# Designing a minibinder against a cyanobacterial restriction endonuclease domain

The target is a restriction endonuclease domain-containing protein from Cyanobacteriota.

Target sequence: MLEIDVTSYSEVMDYLPYQVPEVWLFRKQQLFIYQLQDNNYCAKLQSQYFPEINLADVVAQCWEIAYQRNTSAAIRHLKQWLTALS

Starting binder sequence: DSEDERELFKQAKILTNLARYYSKQRDQEVRVEDIERKNGFLLIKLRTKNGPLYIIIPFKEKDD

Backbone model:
């Protein structure tokens, strides 16, 4: 019997009855993306709503800036990053 | 204690702005439908053009 991070998994699975197609879990400064598949939530590297970007990477960058400076600086970085991507 | 709340809202602000600005660049709307503080985590309910998105942000466990 294997119990792996039951608190995080149970929090995502609590939303199974609502059939939310995508759930994000942000813990310990990391973004985890779960997508509903076959009545389960499966961890994925990419969002179905926001494809083409590495959400985990940009969130990690923004969190570091928010921690070192402030949230406003992080949001400015985010805007610039998204603009440059396109 | 209030430091945990400030960090939690910083995280929430970054994640919601990511969804907003990404969607805006693609002519898509994202709306924050609800923000609920639960026992041990913050739940943010978003609506995108393609469906709902929930964001779960655990915060620091009680000081032990």
């Amino acid at each position: 019997m294997l119990e792996i991070d039951v608190t995080s998994y149970s929090e995502v699975m609590d939303y199974l009855p609502y059939q939310v197609p995508e759930v994000w879990l942000f813990r310990k400064q990391q973004l985890f993306i779960y997508q509903l598949q076959d009545n389960n939530y499966c961890a994925k590297l990419q969002s179905q709503y926001f494809p083409e970007i590495n959400l985990a990477d940009v969130v990690a960058q923004c969190w570091e800036i928010a921690y070192q400076r402030n949230t406003s600086a992080a949001i400015r970085h985010l805007k610039q990053w998204l603009t440059a991507l396109s | 204690d209030s430091e945990d709340e400030r960090e939690l809202f910083k995280q929430a602000k970054i994640l919601t702005n990511l969804a907003r600005y990404y969607s805006k660049q693609r002519d898509q709307e994202v709306r924050v439908e609800d923000i609920e503080r639960k026992n041990g985590f913050l739940l943010i309910k978003l609506r995108t053009k393609n469906g709902p998105l929930y964001i779960i942000i655990p915060f620091k466990e009680k000081d032990d």

All structures and binding changes here are computed predictions, not measurements.

## Q11->R, L18->Q and L53->F

Each candidate mutates the template, the best binder so far, initially the starting sequence. Binder helix residue Q11 touches target F26 and W63, and L18 touches target L55, V58, L78 and L82. On a binder strand, L53 meets target E22, W24, Y49 and F50.

The predicted effect on binding is severely detrimental. No reliable pose emerges. Polar glutamine plausibly suits the greasy pocket around position 18 poorly, though any of the three mutations could contribute.

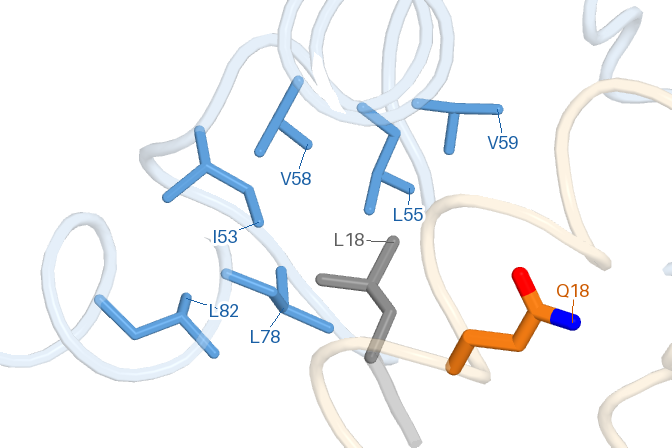
L18->Q overlaid on the template's pose near target L55, V58, L78 and L82, with the old side chain gray, the new one orange and target residues blue. Throughout, dashed lines are the polar contacts of just the one model drawn; some don't hold up in repeat predictions, and the text doesn't count them.

## L15->Y and L18->I

Binder L15 rests on target W24, F26 and V59, one helical turn from L18 in its pocket.

The variant's modelled grip loosens sharply. Y15 hydrogen-bonds to target W63 but leaves W24 and V59, while I18 gives up target L55 and L82. Isoleucine is as hydrophobic as leucine, so shape may matter here too.

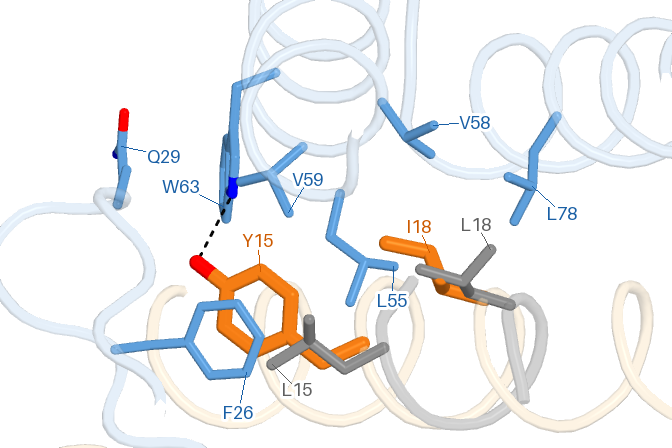
L15->Y and L18->I with target F26, L55, V59, W63 and L78.

## K10->E and L53->F

Binder K10 grazes target W63 and T71, and L53 lies against the target's aromatic W24, Y49 and F50.

Predicted binding is diminished. F53 keeps those aromatic partners but loses target E22, and E10 only brushes T71. These small contact changes do not reveal whether bulk or charge reversal is responsible.

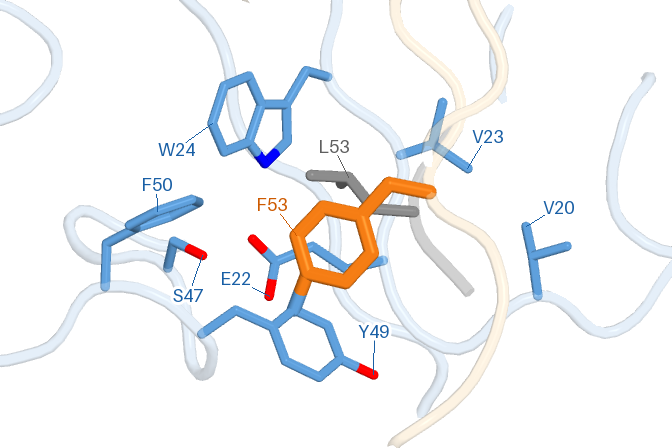
L53->F among target E22, W24, Y49 and F50.

## P52->N and L53->M

Binder P52, next to L53, touches target V20 and P21, and its backbone hydrogen-bonds to target Y49.

The binder is expected to end up binding worse. The pose shifts, N52 has no lasting contact, and M53 retains only target Y49. This stretch probably helps seat the binder.

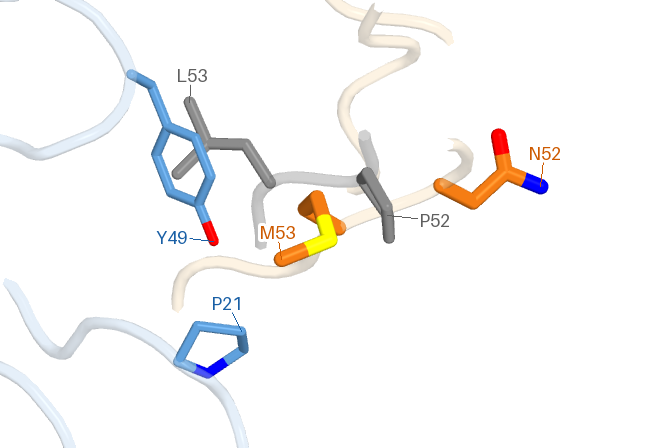
P52->N and L53->M near target P21 and Y49, with the old binder overlaid on the new pose.

## Q11->N, I14->V and S23->D

Binder Q11 and I14 both reach target W63, besides F26 and C62 respectively. Binder S23 skims target F50.

On this prediction, the mutations would weaken binding. N11 and V14 both lose target W63, and D23 makes no steady contact. The shortened side chains at 11 and 14 may leave the target surface less well covered.

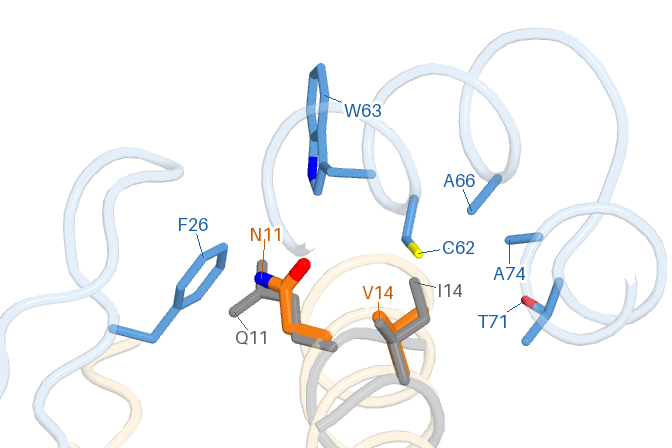
Q11->N and I14->V beside target F26, C62 and W63.

## L18->E and L53->F

Binder L18 fills the target's aliphatic pocket, and L53 meets its aromatic patch.

The computed effect on binding is strongly detrimental, with no dependable pose. L53->F still docked when paired with K10->E, so suspicion falls on glutamate, whose charge is costly to bury among leucines.

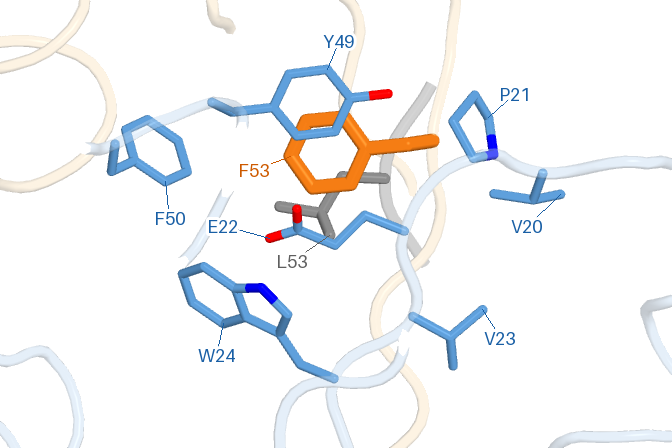
L53->F overlaid on the template's pose near target W24, Y49 and F50.

## Y21->D, Y22->M and Q28->Y

Binder Y21 contacts and hydrogen-bonds to target K79. Binder Y22 touches target F50, P51, I53 and L82 and hydrogen-bonds to the P51 backbone. Binder loop residue Q28 has no regular partner.

The predicted grip loosens. D21 touches target K79 and L82, M22 gains target W24 and L55 but loses P51, and Y28 stays free. Both tyrosines' hydrogen bonds disappear, which the new packing may not repay.

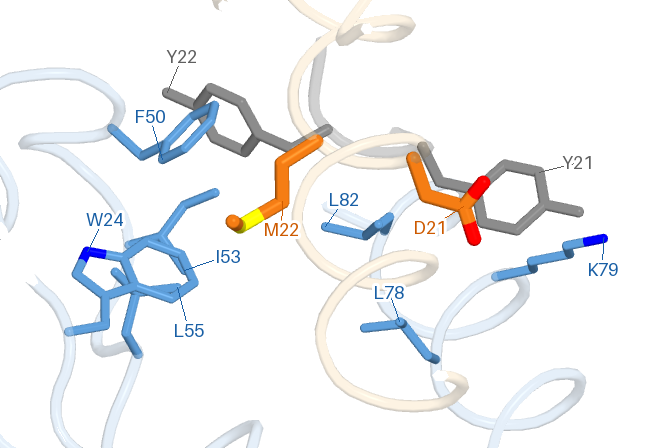
Y21->D and Y22->M with target W24, F50, L55, K79 and L82.

## L43->F and G51->V

On neighboring binder strands, L43 touches target Y15 and G51 grazes target Y49.

Modelled binding is greatly diminished. F43 loses target Y15, and although V51 packs against Y49, the binder helix sheds contacts at L15 and L18. Glycine may allow a backbone shape that valine resists.

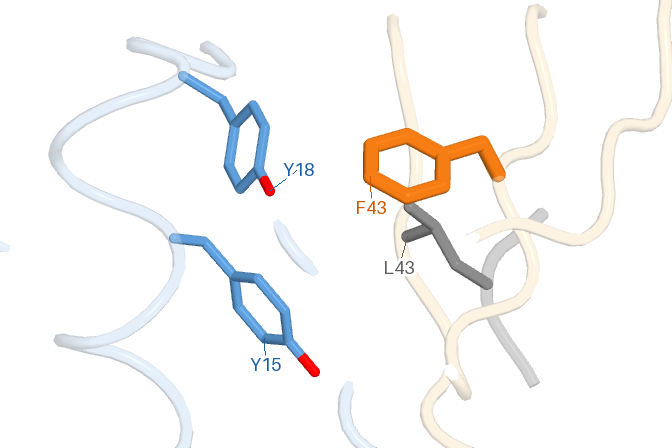
L43->F near target Y15 and Y18.

## Q11->M and P52->L

Binder Q11 lies on target F26 and W63, while P52 meets target V20, P21 and Y49.

The binder ends up binding better in the model, and this candidate becomes the template. M11 keeps both aromatic partners, and L52 keeps only the backbone hydrogen bond to target Y49. Nonpolar methionine plausibly suits the rings better than an amide does, though neither mutation is tested alone.

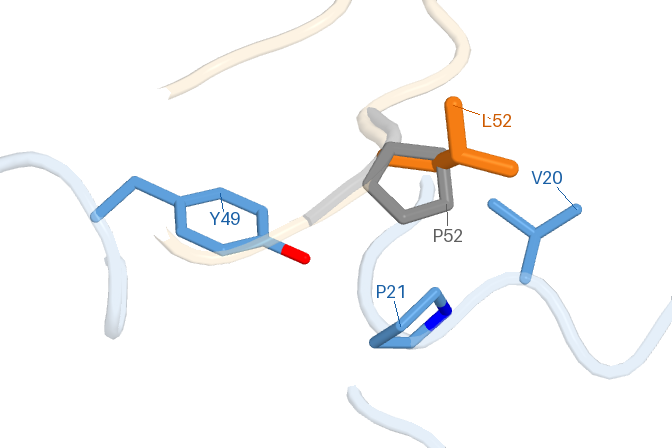
P52->L beside target V20, P21 and Y49.

## L18->A, A19->S and Y21->F

In the new template, binder L18 touches target L55 and L78, A19 touches target F50, and Y21 touches target K79.

These mutations are predicted to make binding much weaker. A18 reaches only target L78, while S19 keeps F50 and F21 adds L82. An underfilled pocket at position 18 is the likeliest cause.

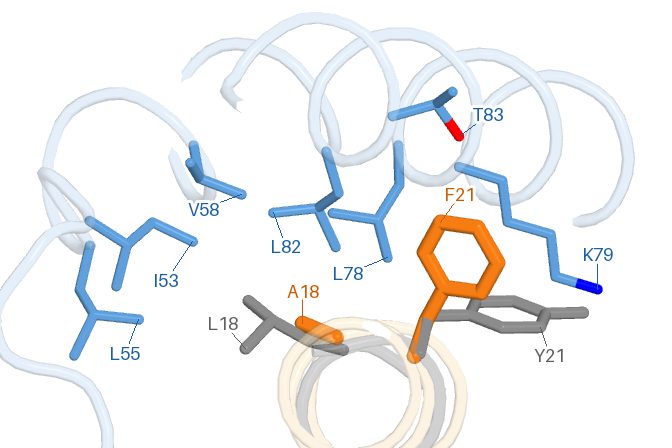
L18->A and Y21->F with target L55, L78, K79 and L82.

## D4->R, E7->M and L15->F

Binder D4 has no stable contact, E7 touches target W63, and L15 touches target W24 and V59.

The predicted effect on binding is favorable, and all three mutations join the template. R4 remains free, M7 spans target W63 and Y67, and F15 adds target F26 and L31. Binder L18 also gains target W24 and L82. Broader hydrophobic packing probably helps. Unlike the earlier tyrosine, F15 retains W24 and V59, perhaps because it has no hydroxyl to accommodate.

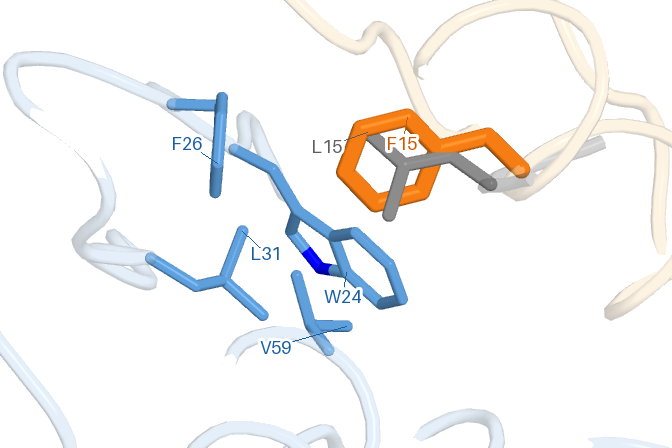
L15->F among target W24, F26, L31 and V59.

## K13->Y, G51->Y and P58->W

Binder K13 lies along target T71 and I75, G51 skims target Y49, and P58 touches target L25 and R27.

The computed grip loosens greatly. Y13 keeps its partners, Y51 packs against target Y49, and W58 trades target L25 for E11 and a backbone hydrogen bond with F26. Binder Q25 loses its hydrogen bonds to target T83. Large rings at 51 or 58 may disturb the binder's seating.

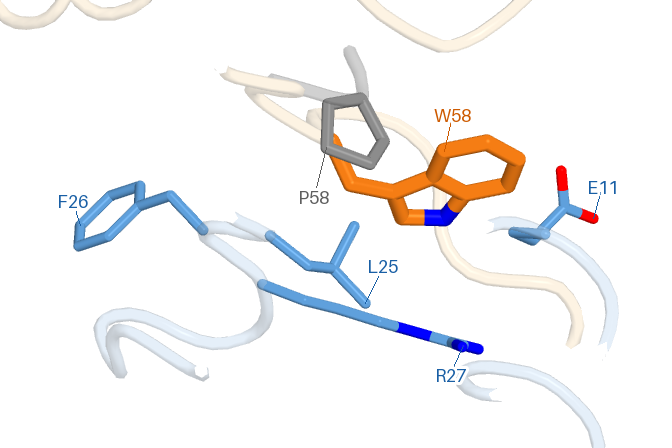
P58->W near target E11, L25, F26 and R27.

## M7->I and K10->F

Binder M7 covers target W63 and Y67, whereas K10 only brushes target A66 and T71.

Expected binding is diminished. F10 packs against target W63, A66 and T71, but I7 loses Y67 and scarcely reaches W63. The new ring apparently does not compensate for methionine's lost reach.

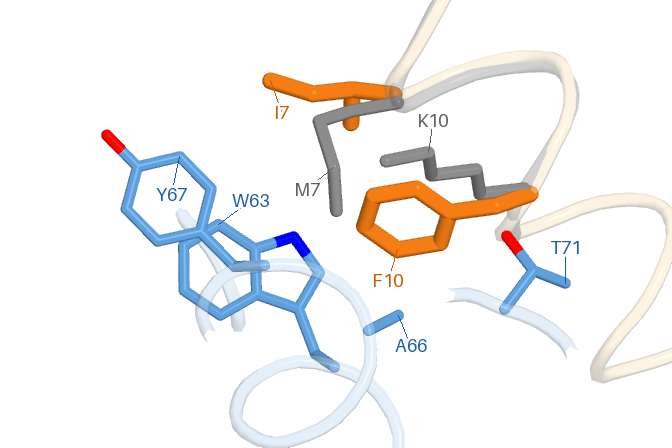
M7->I and K10->F with target W63, A66, Y67 and T71.

## E3->T, K13->R and I57->V

Binder E3 grazes target Y67, K13 touches target T71 and I75, and I57 touches target F26.

The binder is predicted to bind about as well as before, so the template stays. T3 is out of contact, while R13 and V57 keep their partners, as might be expected of conservative replacements.

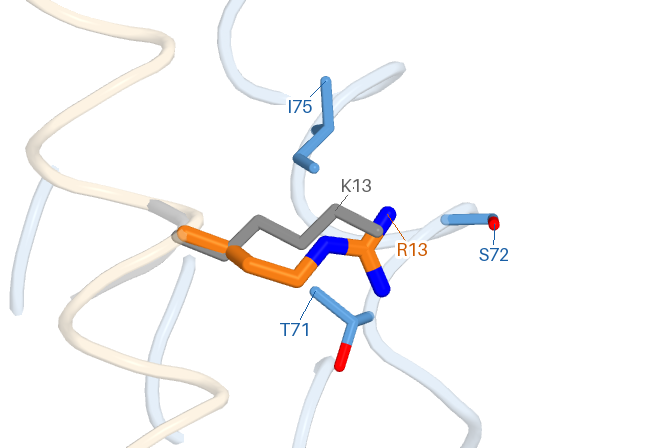
K13->R beside target T71, S72 and I75.

## Y21->V, Q25->E and I57->Y

Binder Y21 touches target I75 and K79, and I57 meets target F26. Binder Q25 touches target L82 and hydrogen-bonds to the side chain and backbone of target T83.

On this prediction, binding would be little different, and the template is kept. V21 touches target K79 and L82, Y57 keeps F26, and E25 only skims T83 and S86. The lost hydrogen bonds seem dispensable, unless the other mutations offset them.

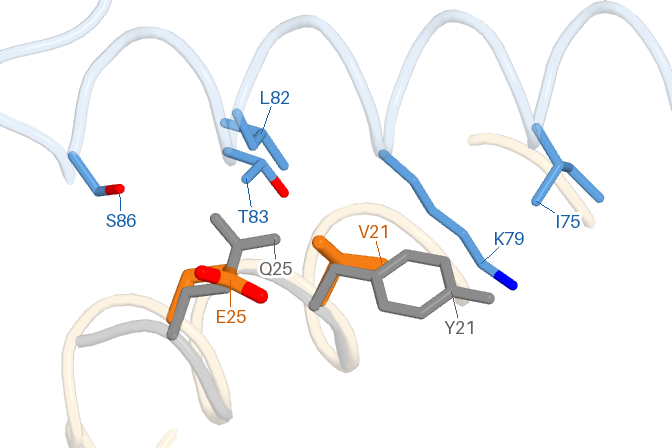
Y21->V and Q25->E with target I75, K79, L82, T83 and S86.

## L52->I, I55->W and P58->Y

Along one binder strand, L52 hydrogen-bonds through its backbone to target Y49, I55 touches target W24, and P58 touches target L25 and R27.

The modelled effect on binding is heavily detrimental. I52 loses its hydrogen bond and W55 adds target F50. Y58 hydrogen-bonds to target E11 and to the W24 and F26 backbones, which binder Y54 and I56 pair with in the template. Despite these new contacts, the added bulk may distort the strand pairing.

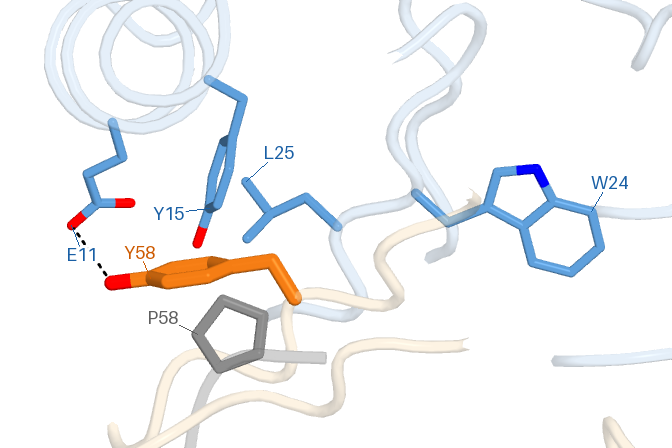
P58->Y near target E11, Y15, W24 and L25, with the old binder overlaid on the new pose.

## I14->V, I55->E and D64->Y

Binder I14 touches target C62 and A74, I55 rests on target W24, and terminal D64 has no steady partner.

The predicted grip loosens drastically, and no credible pose is found. An earlier I14->V variant still docked, so the charge placed against target W24 is the stronger suspect.

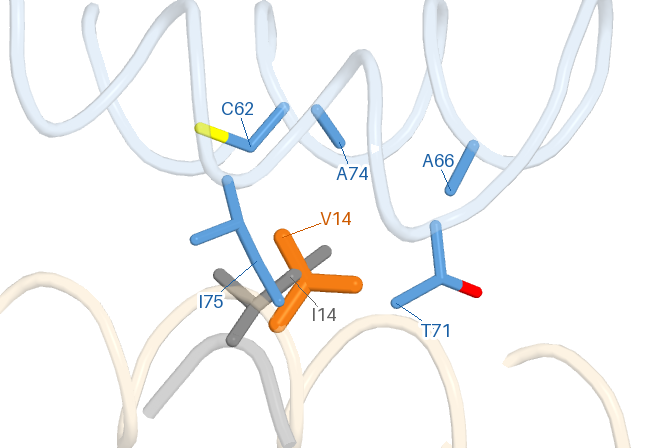
I14->V overlaid on the template's pose near target C62, A66 and A74.

## I14->V, G51->I and I55->V

Binder I14 spans target C62 and A74, G51 grazes target Y49, and I55 meets target W24.

Computed binding is sharply diminished. V14 loses target A74, V55 keeps W24, and I51 packs against Y49 as binder T48 leaves it. Every replacement of G51 accompanies a large drop, hinting that glycine matters, although the two shortened side chains may also contribute.

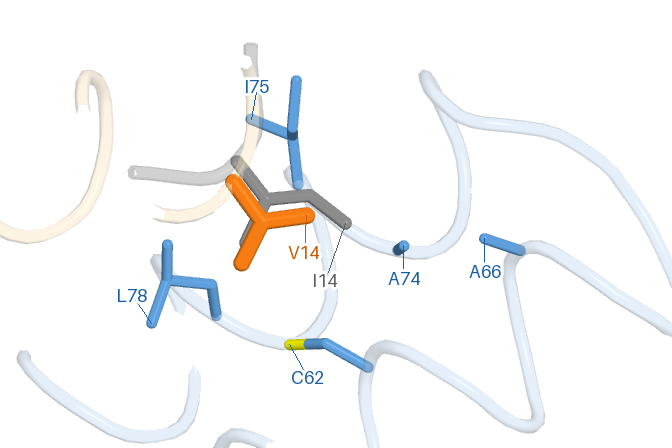
I14->V with target C62, A66, A74 and I75.

## F41->E and N50->A

Binder F41 brushes target Y15, and loop residue N50 touches target Y49.

The binder ends up with about the same predicted binding, and the template stands. A50 keeps target Y49. E41 hydrogen-bonds to target Y15 but approaches the like-charged target E11, so attraction and repulsion may cancel.

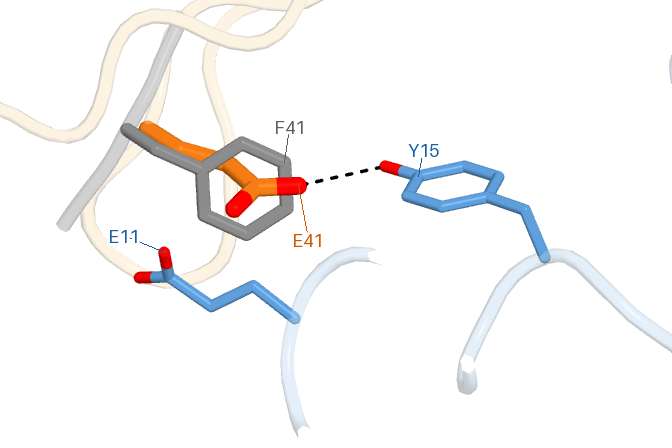
F41->E beside target E11 and Y15.

## What the target wants from a binder

The best design carries D4->R, E7->M, Q11->M, L15->F and P52->L. It has a confidently modelled interface and is predicted to bind better than the starting design.

Final binder sequence: DSERERMLFKMAKIFTNLARYYSKQRDQEVRVEDIERKNGFLLIKLRTKNGLLYIIIPFKEKDD

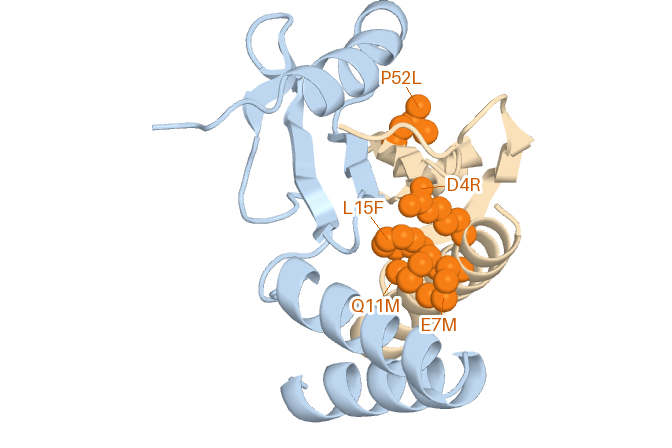
The final complex, with the target pale blue, the binder pale orange and the side chains that differ from the start as orange spheres.

Mutations always come in groups here, so preferences at single positions are inferences. The predictions favor a binder helix with a hydrophobic face: long, flexible methionines at 7 and 11 over target F26, W63 and Y67, isoleucine at 14 against target C62 and A74, and phenylalanine at 15 among target W24, F26, L31 and V59. Leucine at 18, against target L55, L78 and L82, appears especially important, since every candidate replacing it fares far worse. Tyrosine at 22 covers target F50 and I53.

They also favor a binder strand whose Y54 and I56 backbones pair with target E22, W24 and F26, with leucine at 52 and 53 and isoleucine at 55. Glycine at 51, leucine at 43 and proline at 58 are best retained. Position 57 tolerates both valine and tyrosine, and some changes at 3, 13, 21, 25, 41 and 50 leave predicted binding about level.

The predictions disfavor charge at 18 or 55, shorter side chains at 11, 14 or 18, and large rings at 51, 55 or 58, even where those rings make new contacts.